Student: The target is a bacterial YebG family protein.

Target sequence: MAVVAMWKCDRDGSMFDDKKDADAHDKMLELAEGFAALLARHSDSINEQEAEQLGLLLSKHKDQIIAACKGKPEVLSHIGTDQPQETSNITPLAATS

Starting minibinder sequence: SNYGMEFEIFKEGDNIYLIIRHKHKVQIFTTILGDKKGEKDIIFEKIYNFVAENIDKEPPEEFFKETFKFLKSL

Predicted complex (target, then binder):
Amino acid sequence: MAVVAMWKCDRDGSMFDDKKDADAHDKMLELAEGFAALLARHSDSINEQEAEQLGLLLSKHKDQIIAACKGKPEVLSHIGTDQPQETSNITPLAATS
Amino acid sequence: SNYGMEFEIFKEGDNIYLIIRHKHKVQIFTTILGDKKGEKDIIFEKIYNFVAENIDKEPPEEFFKETFKFLKSL
Repeated sequence: MAVVAMWKCDRDGSMFDDKKDADAHDKMLELAEGFAALLARHSDSINEQEAEQLGLLLSKHKDQIIAACKGKPEVLSHIGTDQPQETSNITPLAATS
Repeated sequence: SNYGMEFEIFKEGDNIYLIIRHKHKVQIFTTILGDKKGEKDIIFEKIYNFVAENIDKEPPEEFFKETFKFLKSL
């Protein structure tokens, strides 16, 4: 006879072996919703899907955002390493439009 | 009650599922009977009685810990 214990986050149905991980995921999703609402409220150019994607990105990297606020703004350049970073080497010939 | 915990328990196949909800989180305990499948009804009653007697007597974290300990002792 064996016993298996699991935790479920009601927000998206995610499953975890540890309550701490489930709690952290729940808080991450709640913060992501707050960021998405903020972005959608203050931009006419970001659609709902983009606001949700950005809200999730910001929430998942909250510690780096906090570090930036504490005087290390350069850490923001490393969030989402798959995104192109702006450098003078990459500036296109037509930088407008 | 004061902590707002709810539970559900059911049998399916050779397993007993105990589900405890607190706020937005759900603890799922799966008891896999294996060679003890002939004792399923007795084990089910023991689990039900433990949970029904002890739910809401302690804070959720302590109750989940004691529940897991109890299930492992069966």

All structures and binding effects here are computed predictions, not measurements.

What is the predicted effect on binding of the binder mutations F64->L and L74->M?

Tutor: None. In the binder's second helix, L64 rests against target W7 as phenylalanine does, and loop residue 74 only grazes target M1 either way. Both swaps keep hydrophobic side chains, which may be why little changes. The starting design remains the template, the best so far, on which the next design is built.

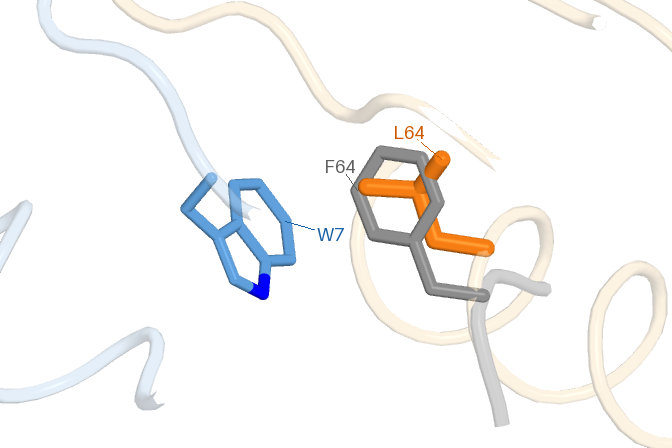
F64->L near target W7, with the old side chain gray, the new one orange and target residues blue. The close-ups each come from a single predicted structure, whose polar contacts are dashed; a bond that most other predictions lack is treated as absent in the text.

Student: Is the binder predicted to bind better with I43->N and F64->V?

Tutor: No, worse. In the template, I43 in the first helix brushes target M1, and F64 leans on target W7. The new design cannot be placed reliably on the target, so there are no contacts to compare. A polar asparagine or a smaller valine might destabilize the binder's helices.

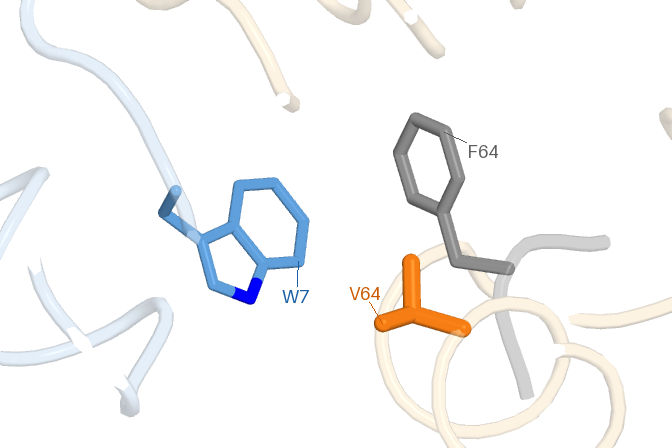
F64->V beside target W7.

Student: Are V26->T and Q27->V tolerated without loss of predicted affinity?

Tutor: Yes, and predicted affinity even improves. Both sit in the binder's third strand, which pairs with a target strand. T26 keeps the backbone hydrogen bond to target K8, packs against that residue, and hydrogen-bonds to target D10, which valine merely touches. V27 gives up glutamine's hydrogen bonds to target W7 and the M6 backbone but still lies against W7. A hydroxyl plausibly suits the acidic D10, though neither mutation is tested alone. Both enter the template.

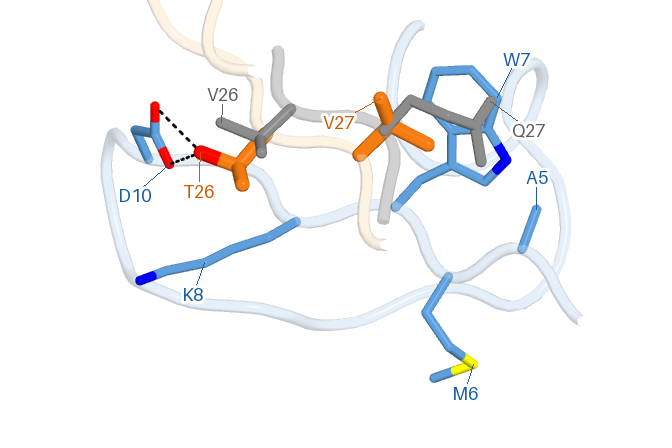
V26->T and Q27->V with target M6, W7, K8 and D10.

Student: Is the design with V27->T and E61->D worse at binding than the template?

Tutor: No, it is predicted to be better. Threonine has valine's shape, so T27 stays against target W7 while adding a hydrogen bond to it. In the second helix, the shorter D61 keeps the salt bridge to target K19 without glutamate's close approach to the negative target D23. Either change could help, even though binder F64 loses its contact with W7. Both carry forward.

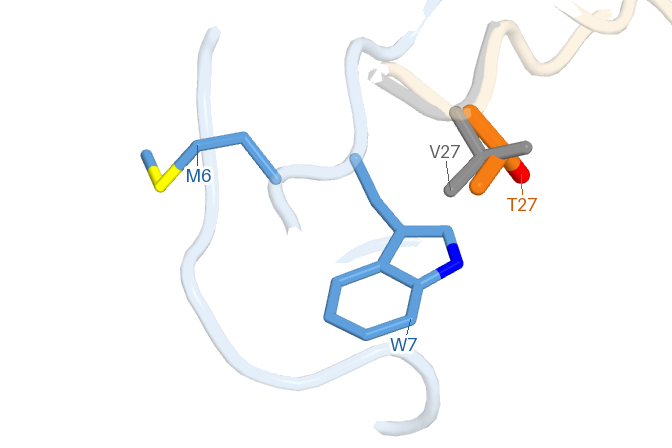
V27->T with target M6 and W7.

Student: What do H24->N and I28->V do to the strength of the complex?

Tutor: They are predicted to weaken it greatly. The template's loop residue H24 makes a backbone hydrogen bond with target D10 and rests on target R11, while I28 pairs with the backbone of target M6. No dependable bound arrangement emerges for this design, so contacts cannot assign the blame.

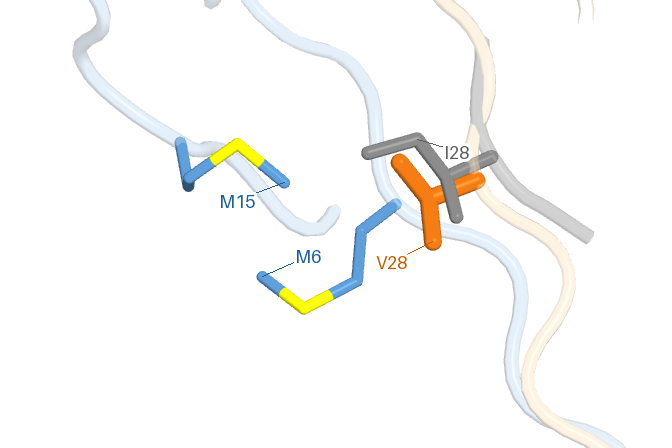
I28->V near target M6 and M15.

Student: What verdict describes the predicted effect of T26->M with F29->V?

Tutor: Decline. M26 keeps both kinds of contact with target K8 but has no hydroxyl to bond with target D10, and binder K25 loses its backbone hydrogen bond to D10 too. Further along the strand, F29 presses on target A5, whereas the smaller V29 hardly reaches V3, V4 or A5. Either loss may matter, and the template stays.

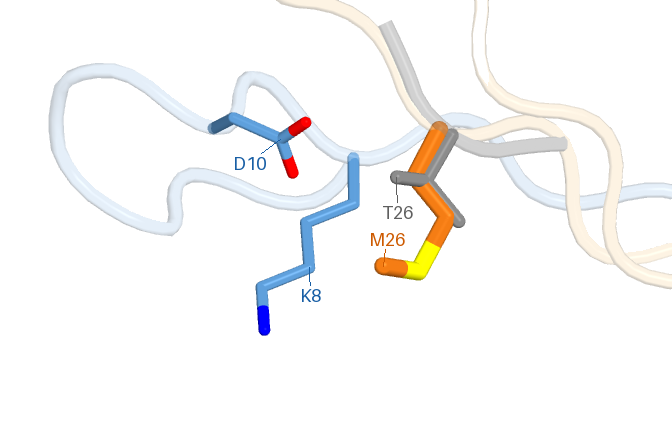
T26->M with target K8 and D10.

Student: Does the binder bind better with H24->N alone?

Tutor: No, it is predicted to bind worse. N24 keeps the backbone bond to target D10 but loses the packing against target R11, suggesting that the histidine ring contributes. The drop is smaller than with I28->V included, so that mutation probably adds harm of its own.

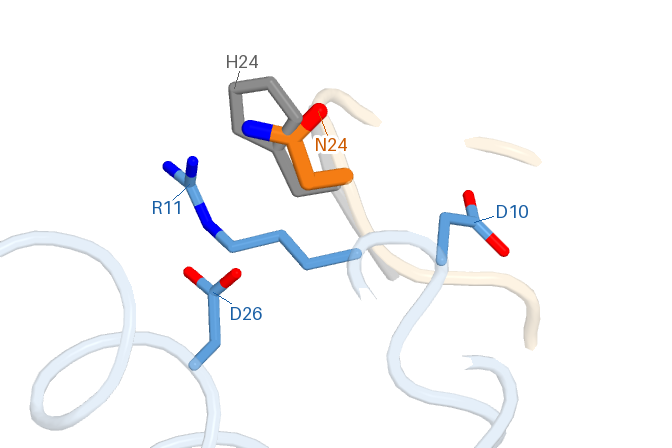
H24->N with target D10, R11 and D26.

Student: Can the binder take I28->T and T30->W without losing affinity?

Tutor: No, predicted affinity falls. The binder's strand slips by two residues: position 28 pairs with target K8 instead of M6, and position 30 with target M6 instead of V4. W30 lies against target M6, K8 and M15. Binder T26 now bonds to target D26 and the D10 backbone, and T27 to target D23, but binder H24 and K25 lose their bonds to D10, and H24 leaves R11. The bulky tryptophan may drive this shift.

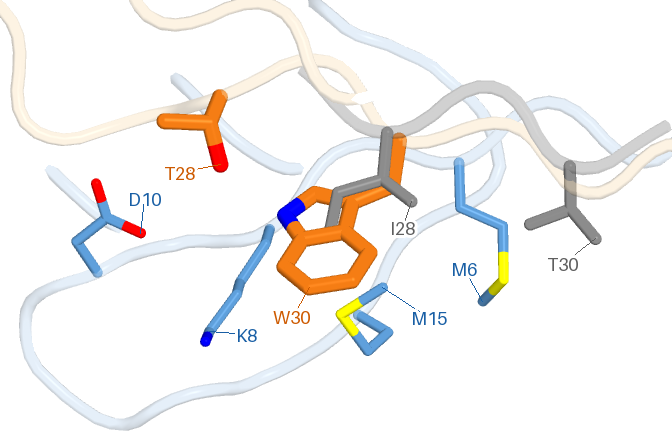
T30->W and I28->T with target M6, K8, D10 and M15, the old binder laid onto the new pose.

Student: Does the F64->I design bind worse than the template?

Tutor: No, it is expected to bind better. In this template F64 rests against target K19, while I64 only skims target W7. Binder T26 also stops packing against target K8, and D61 comes near the like-charged target D23. These contacts do not explain the gain. F64->I joins the template.

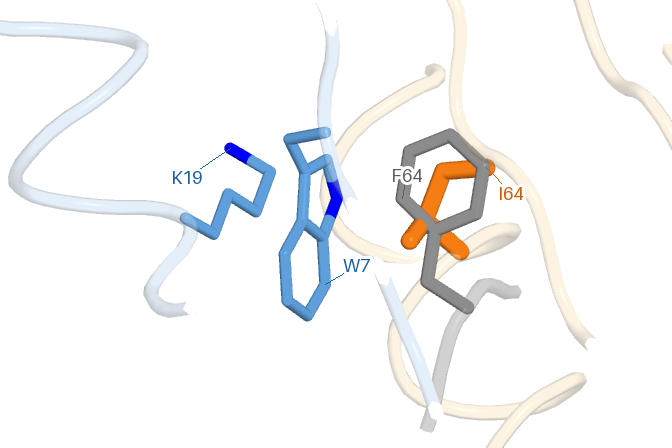
F64->I with target W7 and K19.

Student: How do T26->Y and I32->T affect the strength of the complex?

Tutor: They sharply weaken it in the prediction. Both strand positions keep their backbone bonds, to target K8 and A2 respectively, but Y26 only leans on target D10, where threonine forms a hydrogen bond. Binder T31 gains contact with target V3, and D61 moves clear of target D23, without making up the loss. Tyrosine may be too long to place its hydroxyl well, though removing the hydrophobic I32 could also hurt.

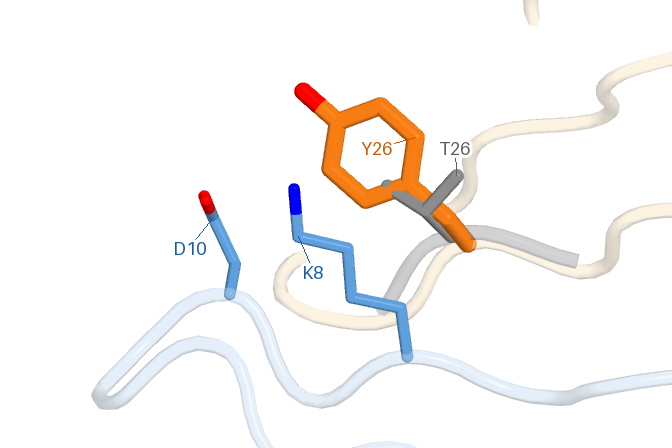
T26->Y with target K8 and D10.

Student: What is the predicted consequence of K25->T with D61->V?

Tutor: None. Binder K25 has a salt bridge to target D23 and a backbone bond to D10, but sits near the positive target K19. T25 instead hydrogen-bonds to D23 and touches target W7. V61 loses the K19 salt bridge and finds no lasting contact, while T26 packs against target K8 again. Gains and losses may cancel, and the template is unchanged.

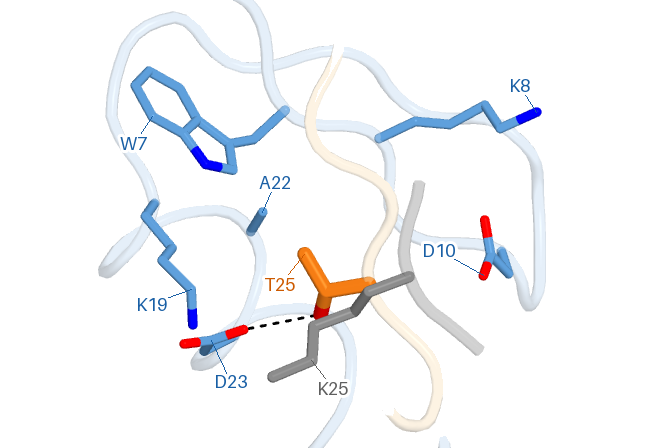
K25->T with target W7, D10, K19 and D23.

Student: Is binding better with H24->K and L33->M?

Tutor: No, it is predicted to be far worse. K24 retains histidine's contacts with target D10 and R11 but brings a positive charge next to that arginine. In another loop, M33 settles against target M1, which leucine only brushes. Binder I43 also reaches M1, T26 packs against target K8, and K25 moves away from target K19. Those changes look benign, so repulsion from R11 is the likelier cause, though it is not isolated.

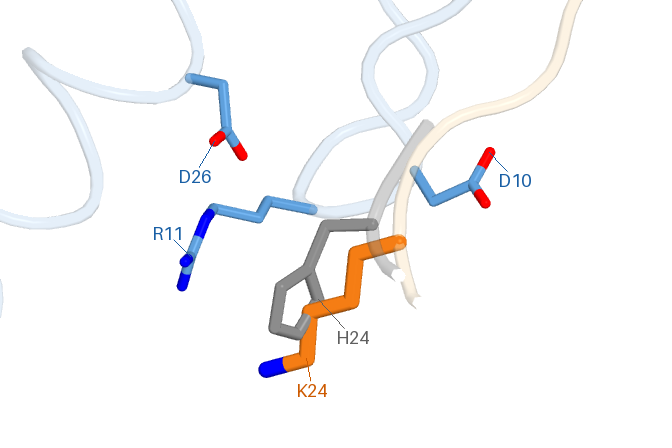
H24->K with target D10, R11 and D26.

Student: Are H24->R and I32->Y tolerated without loss of affinity?

Tutor: No, much predicted affinity is lost. R24 gives up both the backbone bond to target D10 and the packing against R11, leaving two positive charges close together. Y32 keeps its backbone bond to target A2 and adds contact with V4, while binder T26 and T31 gain packing against target K8 and V3. Every design replacing H24 fares worse, which points toward that position again.

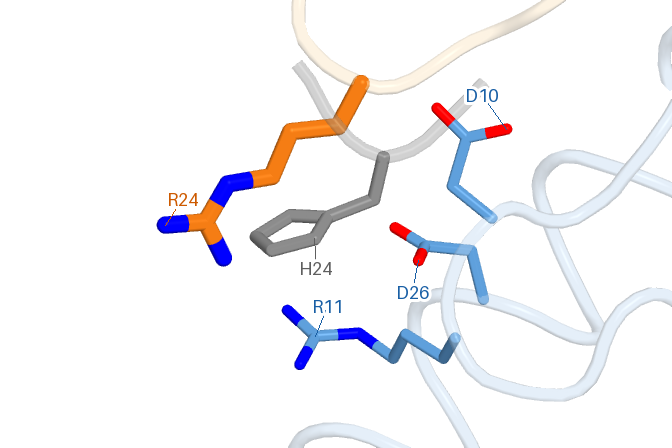
H24->R with target D10, R11 and D26.

Student: Is the design with K25->M and F68->L a weaker binder than the template?

Tutor: No, it is predicted to be stronger. M25 trades lysine's bonds to target D10 and D23 for hydrophobic contact with target W7 and A22, and removes the positive charge near target K19. In the second helix, L68 scarcely reaches target V3, whereas F68 covers V3 and A5. The contacts suggest methionine as the source of the gain, but the mutations come together, and both enter the template.

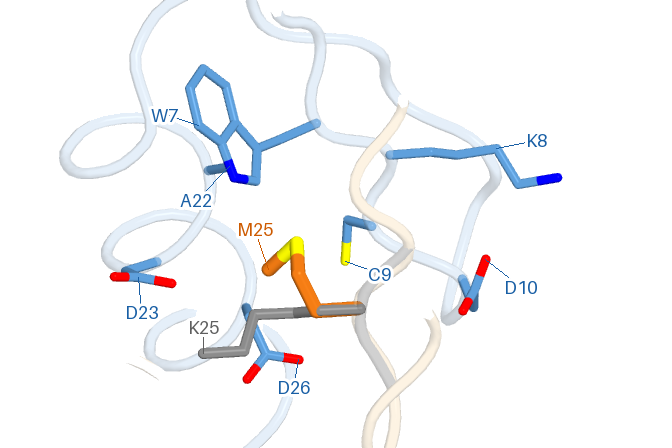
K25->M with target W7, D10, A22 and D23.

Student: What happens to the strength of the complex with I28->N and L71->W?

Tutor: It is predicted to fall. N28 keeps the backbone bond to target M6, and helix residue W71 meets target V3 as leucine does. Binder I32, L33 and I64 even gain contacts with target A2, M1 and W7, so the contacts leave the drop unexplained. Asparagine favors strands less than isoleucine, and tryptophan may crowd the binder's fold.

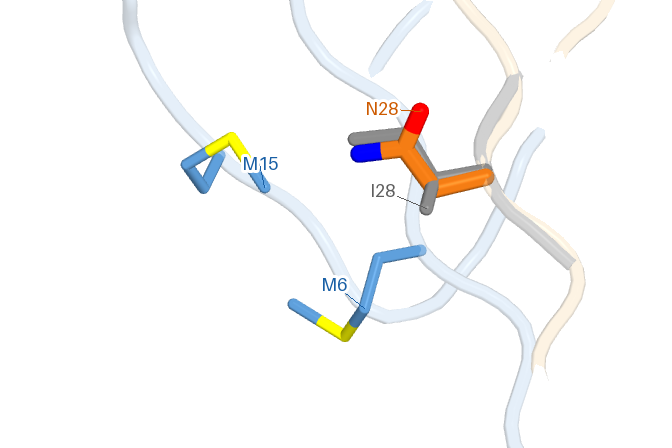
I28->N near target M6 and M15.

Student: What is the predicted binding effect of F29->Y with L71->F?

Tutor: None. Y29 lies against target A5 and F71 against target V3, just as the residues they replace do, and binder I43 gains contact with target M1. These small hydrophobic target residues seem to accept either pair. The template stays.

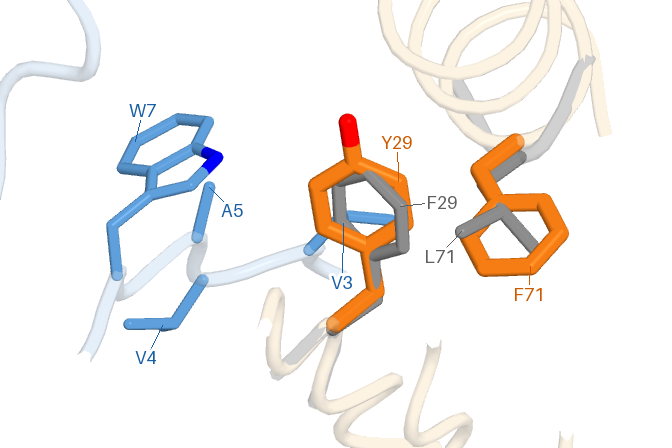
F29->Y and L71->F with target V3, V4, A5 and W7.

Student: Which design is best overall?

Tutor: The one carrying K25->M, V26->T, Q27->T, E61->D, F64->I and F68->L. It is predicted to bind far better than the start, with a confidently modelled interface.

Its sequence: SNYGMEFEIFKEGDNIYLIIRHKHMTTIFTTILGDKKGEKDIIFEKIYNFVAENIDKEPPDEFIKETLKFLKSL

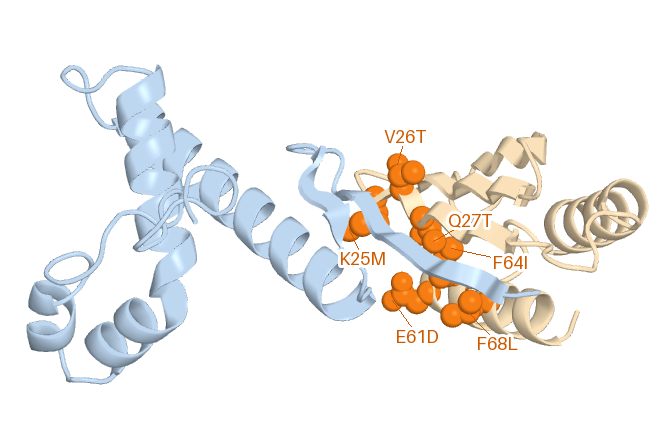
The whole final complex, with the target pale blue, the binder pale orange and side chains that differ from the start as orange spheres.

Student: What does this target want from a binder?

Tutor: The predictions favor strand pairing, with binder positions 24, 26, 28, 30 and 32 bonded to the backbone of target D10, K8, M6, V4 and A2. They favor histidine at 24 against target R11, threonines at 26 and 27 for hydrogen bonds to target D10 and W7, and methionine at 25 against target W7 and A22. Hydrophobic side chains at 29 and 71 cover target A5 and V3. Isoleucine is preferred at 64, where it touches target K19 in the final model, while the salt bridge from binder D61 to K19 appears replaceable.

They disfavor replacing H24, especially with a positive residue, and designs with long side chains at 26, a small one at 29, tryptophan at 30, or substitutes for isoleucine at 28 or 32. Most of these preferences come from paired mutations, so they remain inferences.